# Nanobody design against a leukocyte cysteine proteinase inhibitor

The target is leukocyte cysteine proteinase inhibitor 1-like from *Hemitrygon akajei*.

Target sequence: MEANRTPIWSDPKEADASVQMIADKVRDVVEKMIRATVAIYRANIYRKQDHPDMTGTMYLIKVDIGVPTNYLHMEVYVPHDSESSESILLSVVENYKSKDTLDSLV

Starting nanobody, numbered sequentially along the chain: QVQLVESGGGLVQAGGSLRLSCAASGNIPSQYNIGWYRQTPGSQRELVATILIDLRRGAGNTNYVDSVKGRFTISGDNAKNTVYLQMSSLKPEDTAVYYCNLGQYRGGPGGRYYYWGQGTQVTVSS

This is the structural model for those sequences.
């Protein structure tokens, strides 16, 4: 079986209130995954893509947690027609710097 | 690269149960997300359930869409690199091809790299 490539991510943009809301919905899960609670949790830069084979939008979000050497890069899936679940955390990776490019998650 | 093999589909009466398996092999990252998706002809794939696993931190999280909450359970066996979807109280509307997916972000604007299985048919008769 061959791996399928996703469509191209958008250019990075400054997060707005809608992106912050997406990030907020997964905050409890993010804290669970990184095993820490954070006082600061601010979406900074994001990219998105709509996938033609899936009924939702993928977000890649850089989150400022108040530590200059520990920004988060996270992937969040937002189903278009989900009746209840509005944001699903797919991955979160720590230890990025503010100016690290939002393009690499392991 | 990663390979995924689904199994466990079949024909079952409404109210019955099935357990789907998704066996992963290859170069699996230490943090990964495996999801079950389902598809009927002419539709896009719909998310059913996901499990996010971080082996280094020993952390995990599961998610379900509302239509399956309380009926389906996703779980993992890290020793076998296998994720299961236990389906109970099955309904005719659960009839679909079920795919497992492992998503891996490869970096750059080229986006997320998805590994899909071939799918397994689940048919729920009334």
């Amino acid at each position: 079986m061959e791996a399928n490539r996703t469509p191209i991510w958008s250019d990075p943009k400054e997060a707005d209130a809608s992106v912050q809301m997406i990030a907020d919905k997964v905050r409890d899960v993010v804290e669970k995954m990184i095993r820490a609670t954070v006082a600061i949790y601010r979406a900074n830069i994001y990219r998105k893509q709509d996938h033609p084979d899936m009924t939702g939008t993928m977000y890649l979000i850089k989150v400022d947690i108040g530590v200059p050497t520990n920004y988060l890069h996270m992937e969040v899936y937002v189903p278009h027609d989900s009746e209840s679940s509005e944001s699903i955390l797919l991955s979160v990776v720590e230890n990025y710097k503010s100016k690290d490019t939002l393009d690499s998650l392991v | 690269q990663v390979q995924l093999v689904e199994s466990g589909g079949g024909l079952v009466q409404a109210g019955g149960s099935l357990r789907l398996s998704c066996a992963a092999s290859g170069n699996i990252p230490s943090q990964y997300n495996i999801g079950w998706y389902r598809q009927t002809p002419g539709s896009q794939r719909e998310l059913v359930a996901t499990i996010l696993i971080d082996l280094r931190r020993g952390a995990g999280n599961t998610n379900y869409v509302d239509s399956v909450k309380g009926r389906f359970t996703i779980s993992g066996d890290n020793a076998k690199n296998t994720v299961y979807l236990q389906m109970s109280s099955l309904k005719p509307e659960d009839t679909a091809v079920y795919y497992c997916n492992l998503g891996q972000y490869r970096g750059g604007p080229g986006g997320r790299y998805y590994y899909w299985g071939q799918g397994t048919q689940v048919t729920v008769s009334s």

All structures, and the effect of every change on binding, are computed predictions rather than measurements.

## CDR2 and CDR3 at the target's loops and strands

Step 1 makes R57K in the binder's CDR2, where arginine hydrogen-bonds to target Ile34 and Arg35 and forms a salt bridge with target Glu94. Predicted affinity increases, and this design becomes the running best. Lysine keeps those contacts and also packs against target Arg35, so its slimmer tip may fit better.

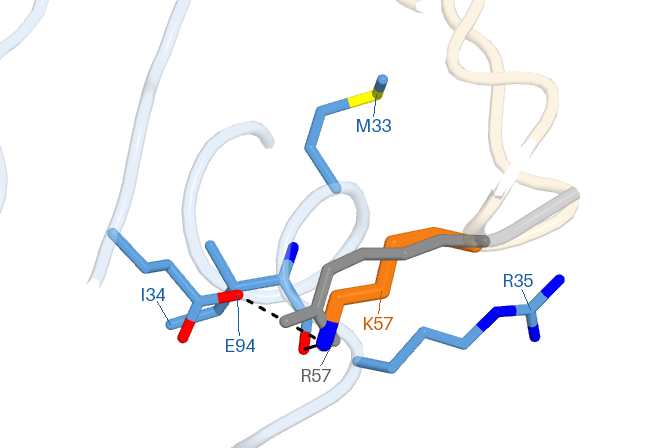
R57K beside target Ile34, Arg35 and Glu94, with the old side chain gray, the new one orange and target residues blue. The close-ups each come from a single predicted structure, whose polar contacts are dashed; the text counts only contacts that most of the models share.

Step 2 combines G58D, R112S and Y114H. Gly58 bonds through its backbone to target Arg35; in CDR3, Arg112 contacts target Thr6 and Glu75, and Tyr114 target Asn4, Thr6 and His51. The result is a predicted gain, and all three are carried forward. Asp58 retains the backbone bond, while Ser112 and His114 both hydrogen-bond to target Glu75. Smaller polar groups may suit this acid, though no change is isolated.

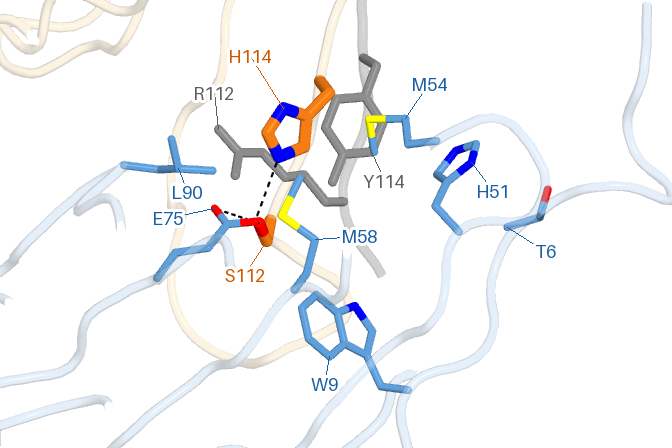
R112S and Y114H near target Thr6, His51 and Glu75.

Step 3 tries G110L at a CDR3 glycine that only grazes target Trp9, Asp103 and Leu105. Predicted affinity falls sharply, so glycine stays. Leucine finds almost nothing to pack against. The contacts do not explain the loss, but the loop may need glycine's flexibility.

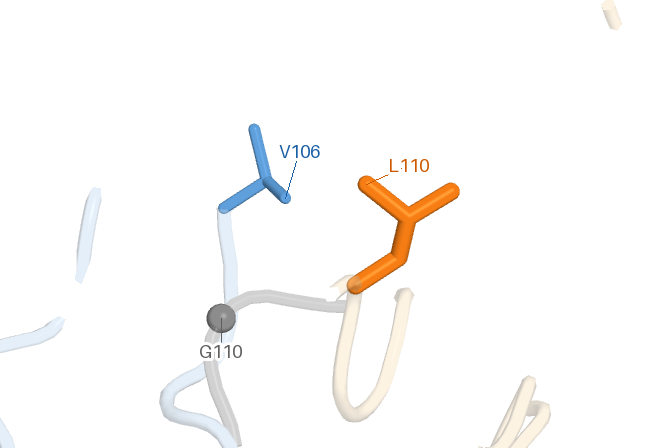
G110L near target Val106.

Step 4 introduces L52Y, Y105M and G108Y. Leu52 lies against target Met33 and Leu89 to Ser91; Tyr105 rests on target Leu60, His73, Val93 and Tyr96, hydrogen-bonding to the histidine; Gly108 brushes target Thr101 and Asp103. The variant is predicted to bind far worse and is dropped. Tyr52 leaves target Leu89 and Leu90, Met105 lacks the hydrogen bond, and Tyr108 has no stable partner. Binder Gln31 and Lys57 also lose bonds, suggesting a wider disturbance.

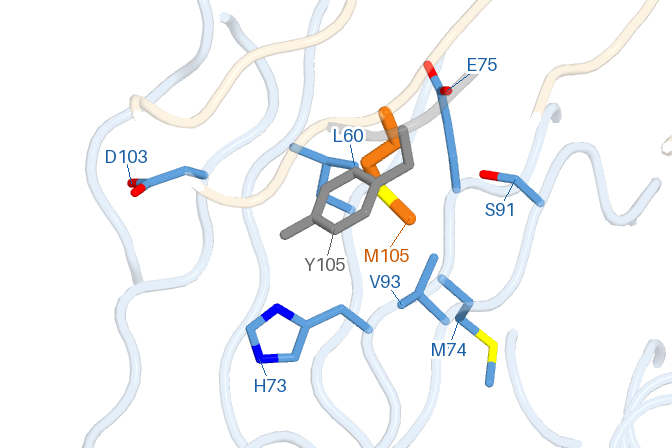
Y105M among target Leu60, His73, Glu75 and Val93.

Step 5 makes K57R, D58N and H114Y, at the binder residues holding target Ile34, Arg35 and Glu94 and at the histidine touching target Met58 and Glu75. Predicted affinity decreases, leaving the running best unchanged. Most contacts survive, but Arg57 lacks the bond to target Ile34. The result agrees with the earlier preference for lysine without singling it out.

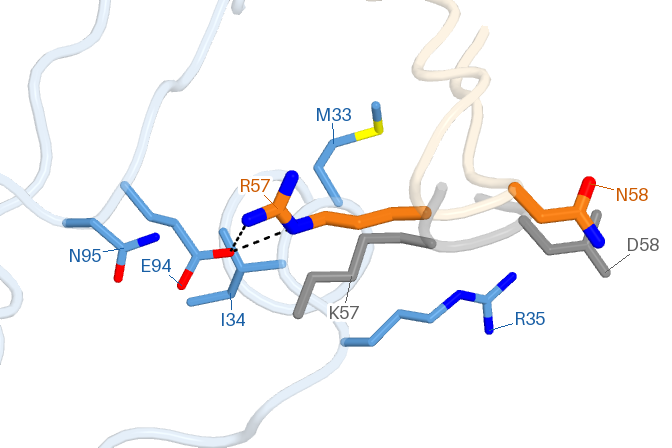
K57R and D58N near target Ile34, Arg35 and Glu94.

Step 6 pairs R106S with G111L in CDR3. Arg106 has no lasting contact, and Gly111 just reaches target Leu105. The pair is predicted to improve binding and joins the running best. Ser106 makes only light contact, whereas Leu111 nestles against target Trp9, Arg47, Leu60 and Asp103, and binder Gln31 gains a bond to target Ser91. Covering this partly hydrophobic patch is a plausible cause, although neither change is tested alone.

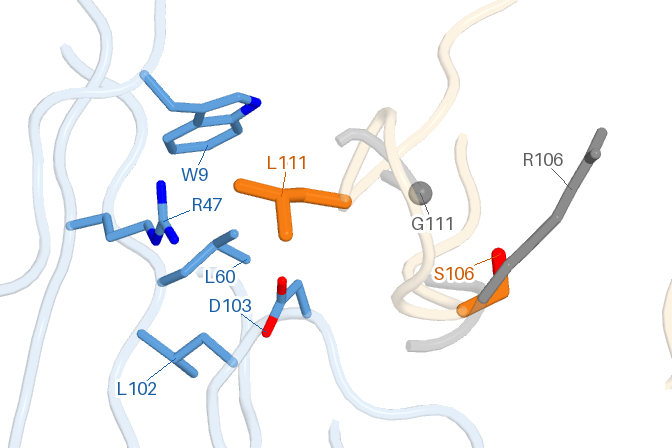
G111L and R106S, with target Trp9, Arg47, Leu60 and Asp103.

Step 7 makes D58G and H114W. Asp58 has its backbone bond to target Arg35, and His114 its hydrogen bond to target Glu75. A large predicted loss follows, and neither is kept. Gly58 preserves its bond, but Trp114 trades the acid for packing on target His51, Met54, Met58 and Leu90. The binder shifts and its Tyr105 leaves target His73, perhaps because the bulky ring displaces CDR3.

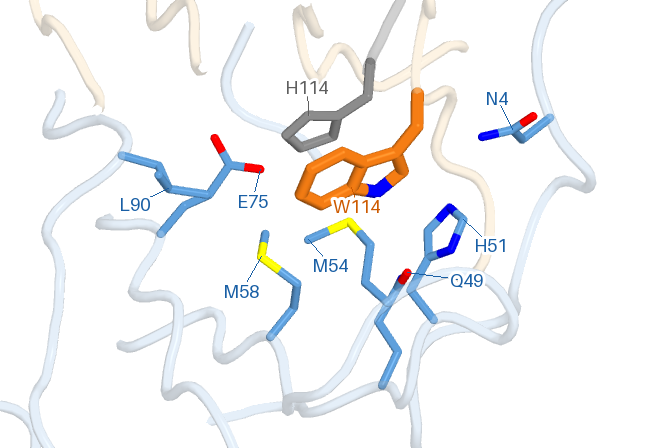
H114W among target His51, Met54, Met58, Glu75 and Leu90.

Step 8 tests T50M, at a CDR2 threonine skimming target Ile88 and Leu90, together with H114K at the histidine bonded to target Glu75. This design is predicted to bind worse and is set aside. Met50 packs on target Leu90, but binder Asn33 loses its packing there, so the methionine may merely displace a neighbour. Lys114 finds no steady partner despite its complementary charge.

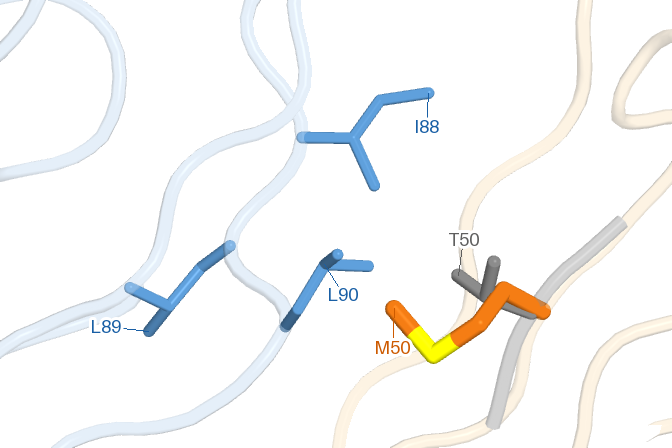
T50M beside target Ile88, Leu89 and Leu90.

Step 9 combines S106D, G110S and L111F. Ser106 lightly touches target Tyr96, Ser104 and Leu105, Gly110 now bonds through its backbone to target Trp9, and Leu111 covers the patch around that tryptophan. Predicted affinity drops steeply, and the changes are discarded. Asp106 has no stable contact, Ser110 and Phe111 only graze target Ser104, and the binder moves. Losing the hold on target Trp9 probably contributes.

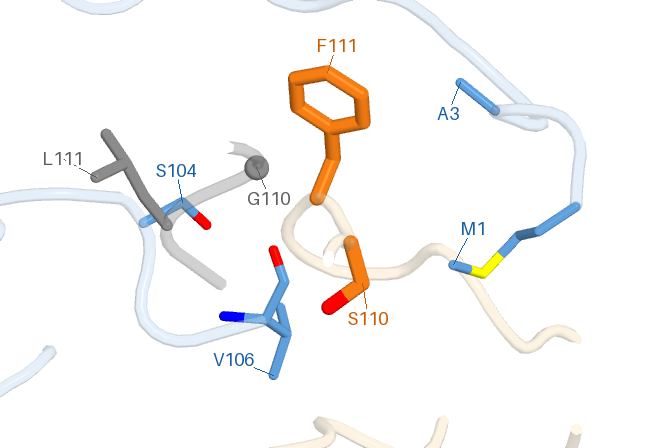
L111F and G110S near target Ser104 and Val106.

## CDR1 and CDR2 along the target's helix and strand

Step 10 makes Q31L and K57R. CDR1 Gln31 hydrogen-bonds to target Ser91 and the Val92 backbone, while Lys57 holds target Ile34, Arg35 and Glu94. The predicted loss is large, and the running best stands. No reliable binding arrangement emerges, so new contacts cannot be read. Since earlier designs accommodate Arg57, suspicion falls on leucine, whose side chain cannot hydrogen-bond.

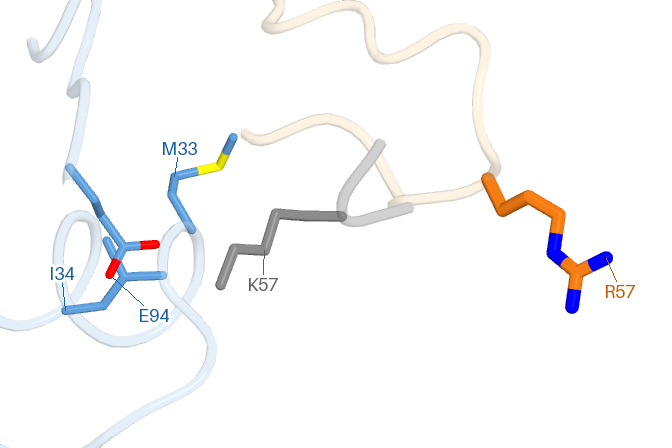
K57R, with target Met33, Ile34 and Glu94.

Step 11 tries A59W, where the binder's alanine sits against Met33 of the target helix. The change is predicted to impair binding severely and is not retained. Tryptophan adds packing on target Lys32, but binder Lys57 and Asp58 lose their bonds to target Ile34 and Arg35, respectively. The large ring likely pushes CDR2 out of place.

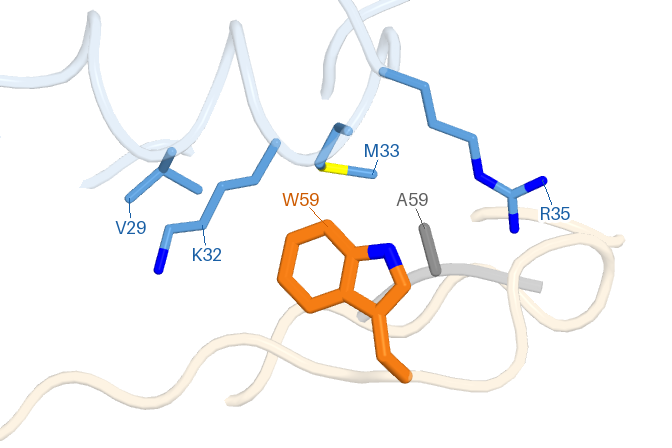
A59W beside target Val29, Lys32, Met33 and Arg35.

Step 12 makes Q31W alone, replacing the glutamine bonded to target Ser91 and Val92. Predicted affinity decreases greatly, so glutamine remains. Tryptophan makes neither bond and only brushes target Val93. The binder shifts, and its Leu111 leaves target Trp9 and Arg47, suggesting that the glutamine helps position the wider interface.

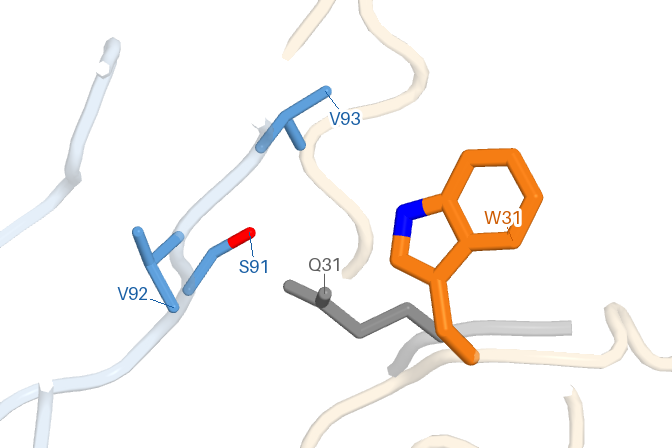
Q31W near target Ser91, Val92 and Val93.

## The hydrophobic patch and the CDR3 loop

Step 13 pairs L52E with K57M. Leu52 covers target Met33 and Leu89 to Ser91, and Lys57 supplies the salt bridge to target Glu94. The variant is predicted to bind much worse and is dropped. Its placement on the target is uncertain. Putting a charge on a hydrophobic patch and removing a salt bridge could each be costly.

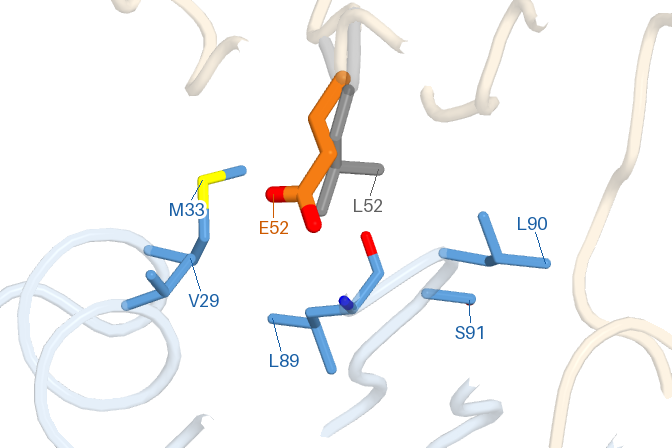
L52E, with target Met33, Leu89, Leu90 and Ser91.

Step 14 combines L52W, Y105V and H114Y, replacing the leucine on that patch, the tyrosine bonded to target His73 and Leu102, and the histidine bonded to target Glu75. The outcome is a large predicted loss, and none is carried forward. The binder has no dependable modelled position. Tryptophan may crowd the patch, and valine lacks tyrosine's reach and hydroxyl, but their effects cannot be separated.

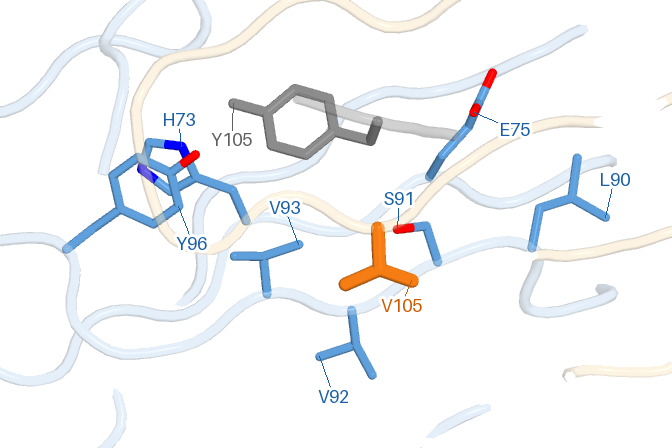
Y105V, with target His73, Glu75, Val93 and Tyr96.

Step 15 tests G108V, at a glycine whose backbone now hydrogen-bonds to that of target Asp103. It is predicted to impair binding, and glycine stays. Valine keeps only slight contact there, while binder Tyr105 loses its bond to target Leu102 and binder Leu111 leaves target Trp9. A branched side chain probably restricts the loop's shape.

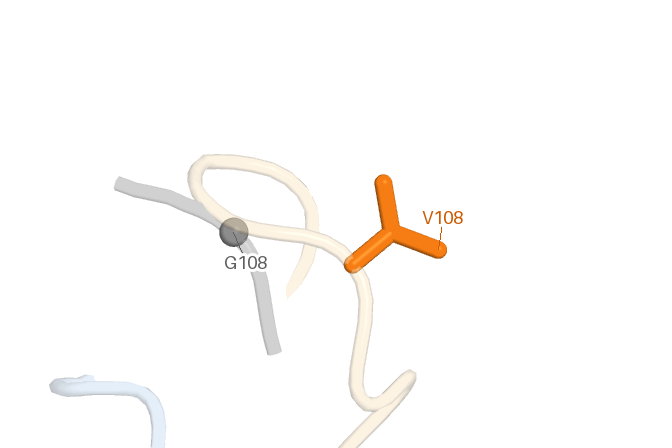
G108V in the binder's CDR3.

Step 16 makes L52F alone, at the leucine packed against target Met33 and Leu89 to Ser91. Predicted affinity falls heavily, and the change is rejected. No trustworthy pose is available to explain the loss. Because phenylalanine is also hydrophobic, leucine's size and shape appear to matter.

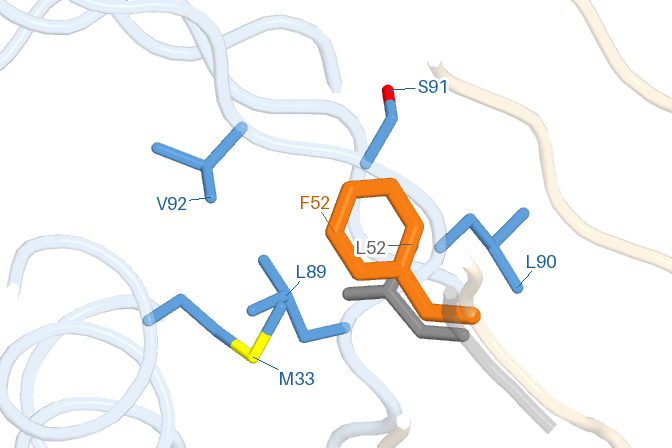
L52F near target Met33, Leu89, Leu90 and Ser91.

## What the target wants from a binder

The best design overall comes from step 6 and carries R57K, G58D, R106S, G111L, R112S and Y114H. It has a confidently modelled interface and is predicted to bind far better than the starting nanobody.

Final sequence: QVQLVESGGGLVQAGGSLRLSCAASGNIPSQYNIGWYRQTPGSQRELVATILIDLRKDAGNTNYVDSVKGRFTISGDNAKNTVYLQMSSLKPEDTAVYYCNLGQYSGGPGLSYHYWGQGTQVTVSS

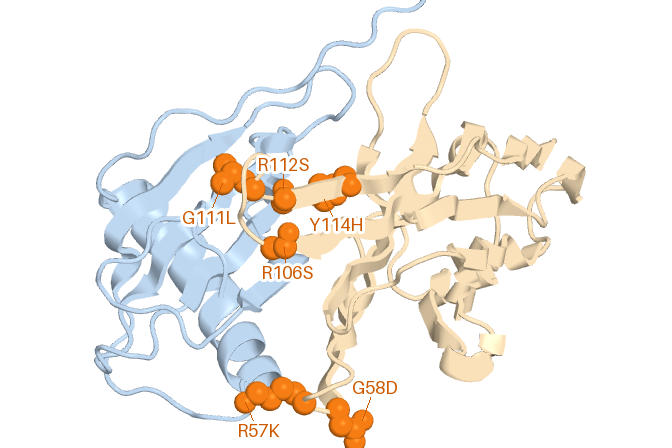
The final complex, with the target pale blue, the binder pale orange and the side chains that differ from the start as orange spheres.

In the binder's CDR1 and CDR2, the predictions favor a hydrogen-bonding glutamine at 31 for target Ser91 and Val92, leucine at 52 on the patch around target Met33 and Leu90, lysine at 57 for target Glu94, and a small alanine at 59 against the helix.

In CDR3 they favor glycines at 108 and 110. With evidence only from combined changes, they also favor tyrosine at 105 against target His73, leucine at 111 beside target Trp9 and Leu60, and compact polar residues at 112 and 114 for target Glu75. Binder framework residues, including Tyr37, Gln44 and Arg45, hold the target's Pro52 to Thr55 loop, but their preferences are untested.

The predictions argue against large aromatic rings at binder positions 31, 52 and 59, and against bulky replacements for the glycines at 108 and 110. Added packing is a poor trade in these models when it costs the hydrogen bonds that position the loops.